User: The target is a glutaredoxin from Myxococcales: MSASIVVYRTRFCPYCIRANFLLKGKGVPFEEIDVSGDLERRAWLREATGQHTVPQIFINDRSIGGYSELSALDRSGQLDRLLAEEPQR

The starting binder is this nanobody: EVQLVESGGGLVQPGRSLTLSCAASGFTVEEYPMGWYRQAPGKQRELVAAILFGLIRYADSVKGRFTISRDNAKNSIYLQMNSLRPEDTALYYCARSLAFFNLRGLAVWGQGTQVTVSS

Where do they meet?

Expert: The site is the target's R62 to G65 strand and its flanking helices, with E47 and A48 on one side and E69, L73 and L82 on the other. The binder's CDR3 pairs with the backbone of target S63, CDR2 covers a hydrophobic patch beside it, and CDR1 meets target R62. Numbering is sequential along each chain, not an antibody scheme. Every structure and effect here is computed, with nothing measured in a lab.

User: The first step is F53->M in CDR2. How does it do?

Expert: It outperforms the start in silico and becomes the reference, the design that the next step builds on. Phenylalanine rests against target L73 and L82, while methionine keeps L73 and reaches Q78 and R81. A flexible hydrophobic chain may follow this helical surface better than a rigid ring. Binder E31 also ends up against target E85, a like charge.

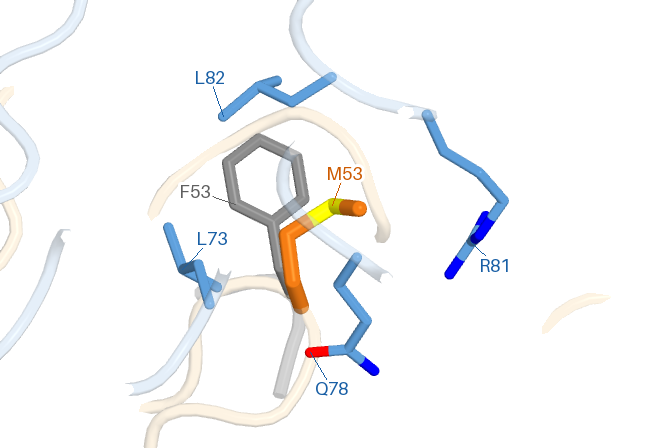
Binder F53->M, old side chain gray and new orange, with target L73, Q78, R81 and L82 in blue. Dashes in these pictures mark polar contacts in a single prediction; the text counts only contacts that most of the models share.

User: What about L52->W, next door?

Expert: It underperforms the reference by a wide margin. Leucine contacts target I64. Tryptophan adds target R62 and L82, but binder P33 loses its contact with R62, suggesting that the large ring disturbs the neighbouring fit. L52 stays.

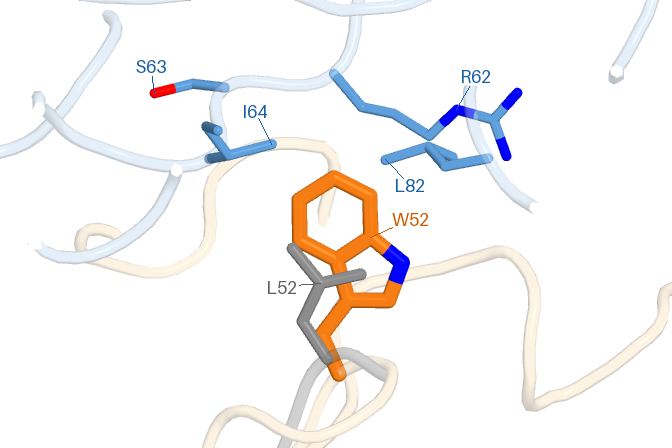
Binder L52->W with target R62, I64 and L82.

User: And F101->P in CDR3?

Expert: That heavily underperforms in silico and is dropped. Phenylalanine lies across target Q51, G65 and E69, whereas proline only grazes Q51. Binder F100 also loses target I64, and binder N102 loses its hydrogen bond to the target E47 backbone. New polar contacts appear elsewhere, but proline's short reach and constrained backbone probably cost more.

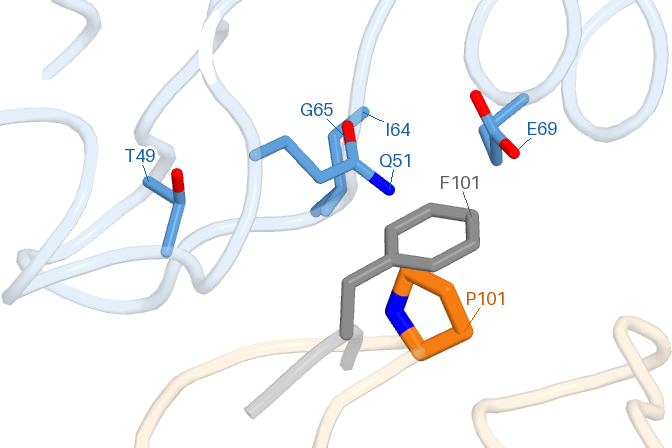
Binder F101->P with target Q51, G65 and E69.

User: What does E31->S/Y32->W do in CDR1?

Expert: The pair outperforms the reference, and both substitutions carry forward. Serine keeps the backbone hydrogen bond to target R62 and replaces the like-charge contact with hydrogen bonds to R62 and E85. Tryptophan lies against R62, as tyrosine does, and extends to target Q88. Charge relief and broader packing may both help, but this step cannot separate them.

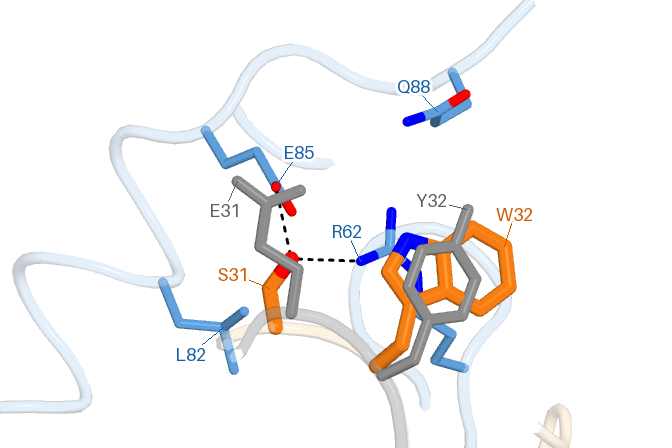
Binder E31->S/Y32->W with target R62, E85 and Q88.

User: Suppose W32->Y/A99->S, across CDR1 and CDR3?

Expert: In silico it underperforms, so the reference stands. Tyrosine keeps target R62 but gives up Q88. Serine replaces alanine's packing against target T49 with hydrogen bonds to the A48 and T49 backbone. A hydroxyl must shed water to make such bonds, so they need not be a gain, though either substitution could be responsible.

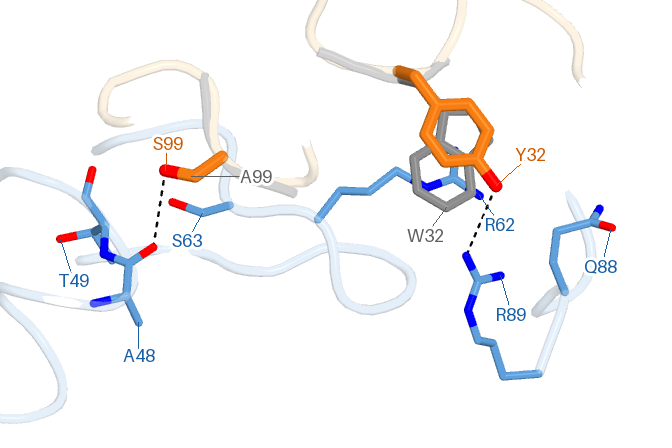
Binder W32->Y/A99->S with target A48, T49, R62 and Q88.

User: How does L98->K/G105->Y fare, both in CDR3?

Expert: It outperforms the reference and replaces it. Lysine keeps leucine's backbone pairing with target S63. Tyrosine settles against target A48, where glycine has no lasting contact, while binder A99 eases away from target T49. Covering that helix is a plausible benefit, but neither substitution is tested alone.

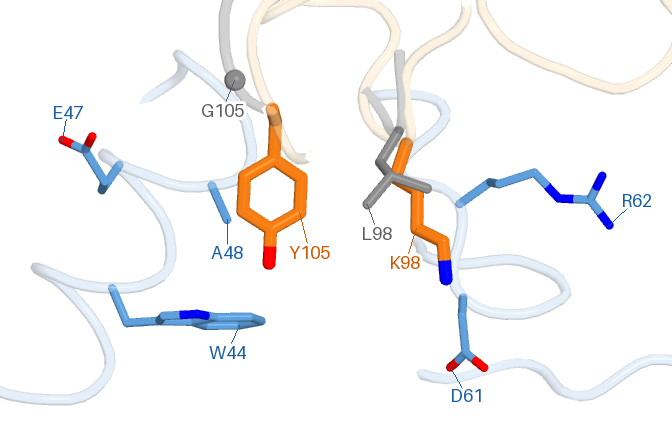
Binder L98->K/G105->Y with target W44, E47, A48, D61 and R62.

User: Back in CDR1, what about F27->K/E30->Q?

Expert: This step underperforms severely and is set aside. Phenylalanine only brushes target Q88, and lysine instead bonds to the target R89 backbone. Glutamine, however, loses the salt bridge between binder E30 and target R81 and finds no steady partner. Losing that charge pair may explain the drop, although the lysine could contribute.

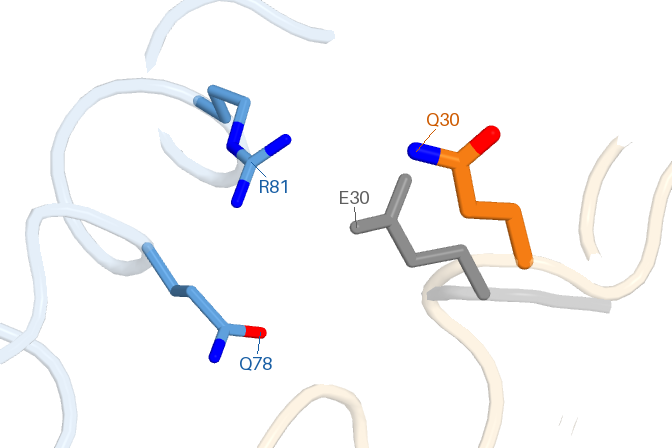
Binder E30->Q with target Q78 and R81.

User: And F27->S alone?

Expert: It ties with the reference in silico, and F27 stays. The faint contact with target Q88 disappears at no evident cost. The ring therefore seems dispensable, which points to E30->Q or the lysine itself in the previous step.

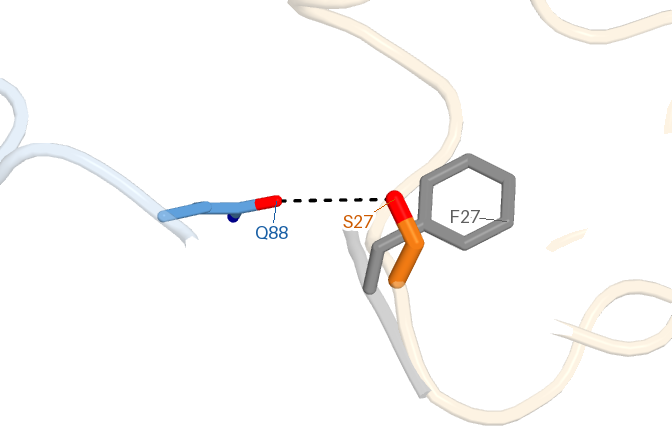
Binder F27->S with target Q88.

User: What happens with P33->E/K98->H?

Expert: The variant greatly underperforms and is not kept. In the reference, CDR1's P33 sits against target R62 and CDR3's K98 pairs with the target S63 backbone. The variant cannot be placed reliably on the target, so there are no new contacts to explain the loss.

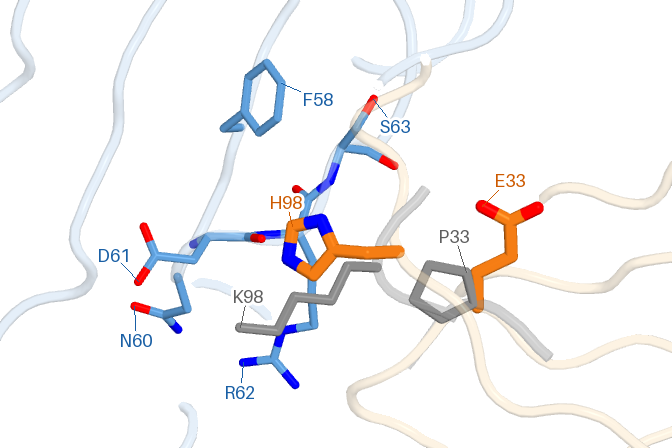
Binder P33->E/K98->H, laid onto the earlier design's pose, with target D61, R62 and S63.

User: How about T28->K/F101->P?

Expert: It underperforms by a large margin, leaving the reference unchanged. In CDR1, lysine loses threonine's slight touch on target Q88. Proline again gives up most of the packing across target Q51, G65 and E69, and binder N102 again loses its bond to target E47. A new salt bridge from binder R57 to target E69 does not rescue it. Proline is the likely cause, given its effect alone.

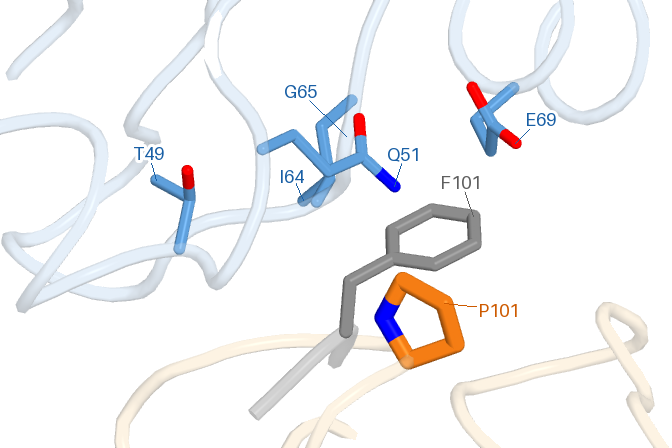
Binder F101->P with target T49, Q51, I64, G65 and E69.

User: And L52->M/A99->N, in CDR2 and CDR3?

Expert: In silico, the pair falls far below the reference and is dropped. Methionine contacts target I64 just as leucine does. Alanine only skims target A48, T49 and S63, whereas asparagine bonds to the A48 backbone and presses against S63. Binder K98 and N102 gain contacts too, so the contacts alone do not explain the result. Crowding at 99 or a poorer shape at 52 is possible.

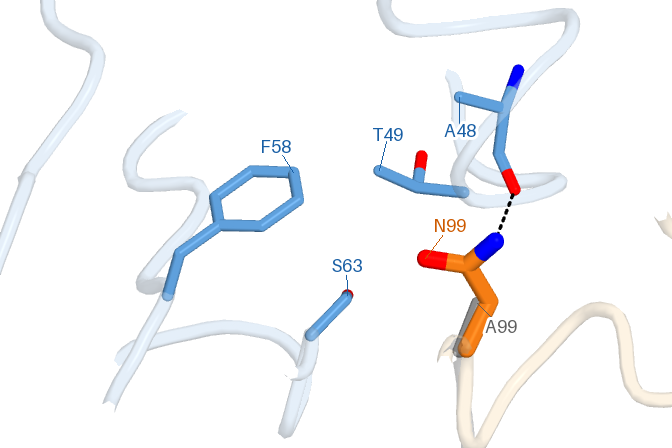
Binder A99->N with target A48, T49, F58 and S63.

User: What does P33->K do by itself?

Expert: It underperforms drastically, so P33 stays. Proline rests against target R62, while the lysine variant has no dependable placement. Both charges tried here accompany that result, although glutamate comes with a second substitution. Proline's compact, rigid ring may be needed to shape CDR1 against the target.

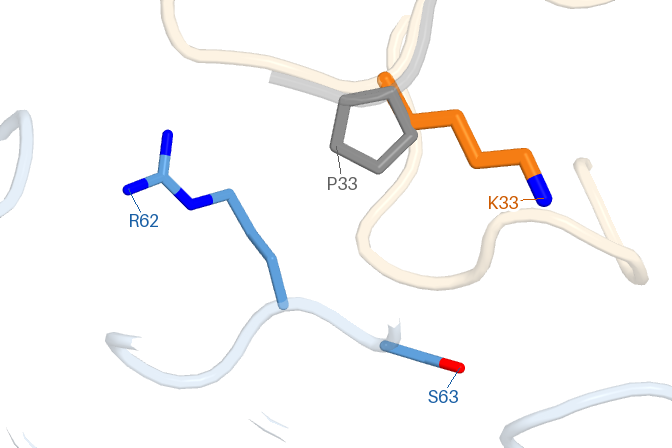
Binder P33->K with target R62 and S63.

User: What about G26->R/F27->S, at the start of CDR1?

Expert: The result is level with the reference, which is retained. Glycine's marginal contact with target R89 and phenylalanine's with target Q88 both vanish, and neither replacement finds a steady partner. This edge of the loop appears to contribute little.

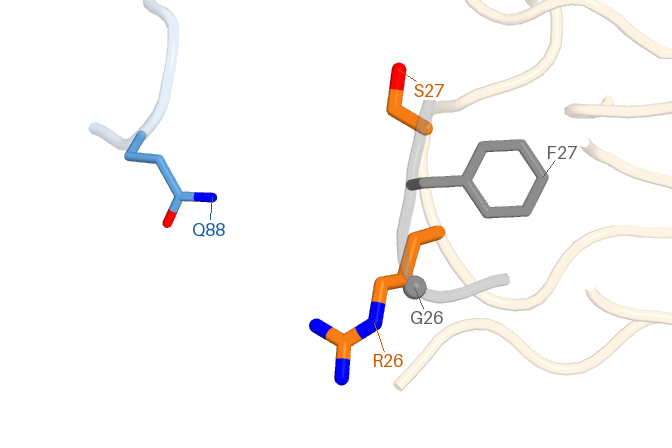
Binder G26->R/F27->S with target Q88.

User: And F101->H in CDR3?

Expert: It matches the reference in silico without replacing it. Histidine loses phenylalanine's contact with target G65 but still lies against Q51 and E69, and it hydrogen bonds to both. Set beside proline, this suggests that the position suits a ring reaching those two residues, whether polar or not.

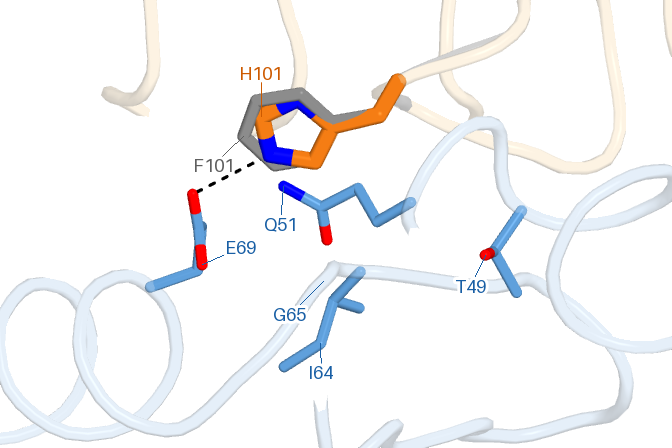
Binder F101->H with target Q51, G65 and E69.

User: How does W32->Y do alone?

Expert: It performs about the same, and W32 stays. Both rings lie against target R62, and tyrosine trades the hydrogen bond to target Q88 for one to R62. This hints that A99->S drives the loss in its earlier pair and E31->S the gain in its own, although the surrounding sequences differ.

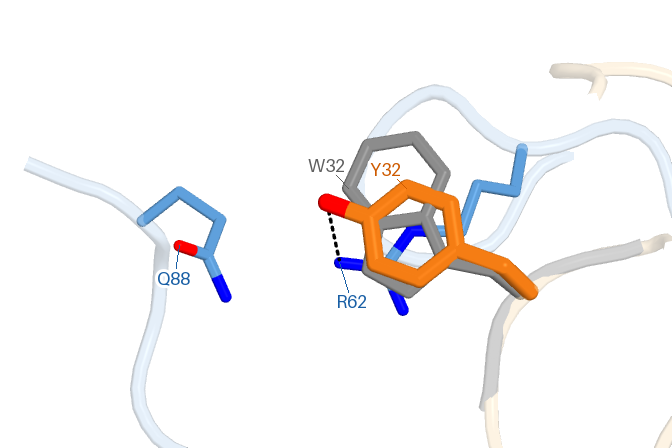
Binder W32->Y with target R62 and Q88.

User: What about G54->S/Y105->I, in CDR2 and CDR3?

Expert: That underperforms in silico and is not carried forward. Glycine lightly touches target L73 and Q78, while serine bonds to target S76 and leans on Q78. Isoleucine keeps tyrosine's contact with target A48. The contacts show no clear cause, though the loop may need glycine's backbone freedom, or A48 may suit a flat ring.

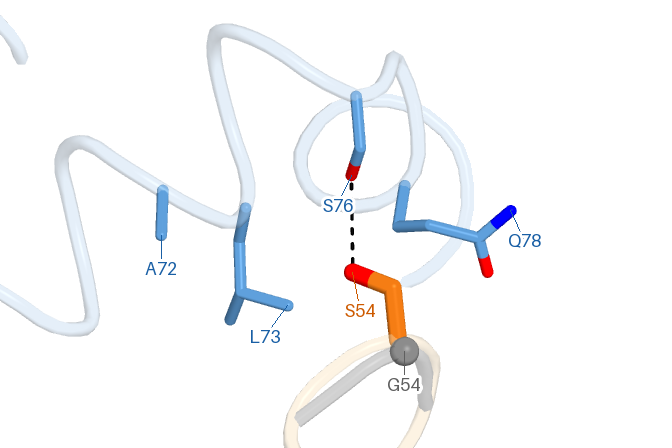
Binder G54->S with target A72, L73, S76 and Q78.

User: Which design comes out best overall?

Expert: The one carrying E31->S/Y32->W/F53->M/L98->K/G105->Y, which far outperforms the start in silico and has a confidently predicted interface. Its sequence is: EVQLVESGGGLVQPGRSLTLSCAASGFTVESWPMGWYRQAPGKQRELVAAILMGLIRYADSVKGRFTISRDNAKNSIYLQMNSLRPEDTALYYCARSKAFFNLRYLAVWGQGTQVTVSS

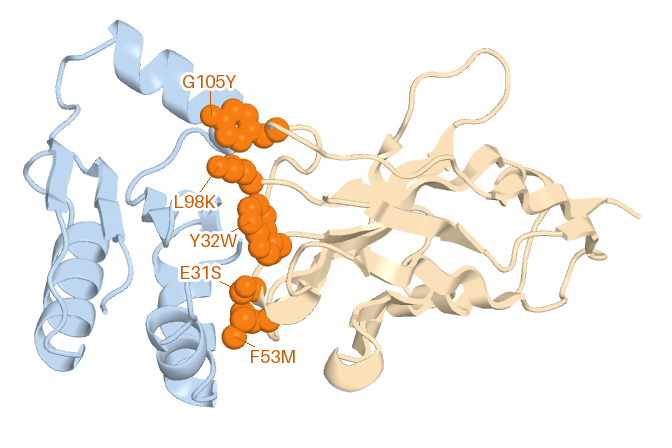
The whole final complex, target pale blue and binder pale orange, with side chains that differ from the start as orange spheres.

User: So what does this target want from a binder?

Expert: The predictions favor a CDR3 that pairs with the target S63 backbone through binder positions 98 and 100, with phenylalanine or histidine at 101 reaching target Q51 and E69. Binder Y105 on target A48 belongs to the best design, though its own share is unresolved.

In CDR2, they favor medium-sized hydrophobic side chains: L52 on target I64, and M53 on target L73, Q78 and L82. In CDR1, they favor P33 and tryptophan or tyrosine at 32 against target R62, probably along with a small neutral residue at 31 beside target E85 and an acid at 30 facing target R81. Binder positions 26 and 27 tolerate some change.

The binder substitutions to avoid are proline at 101, tryptophan at 52 and a charge at 33. Polar replacements for A99 also look unfavorable, on evidence from paired substitutions only. Several weaker variants add contacts, so extra contacts alone do not mean better predicted binding.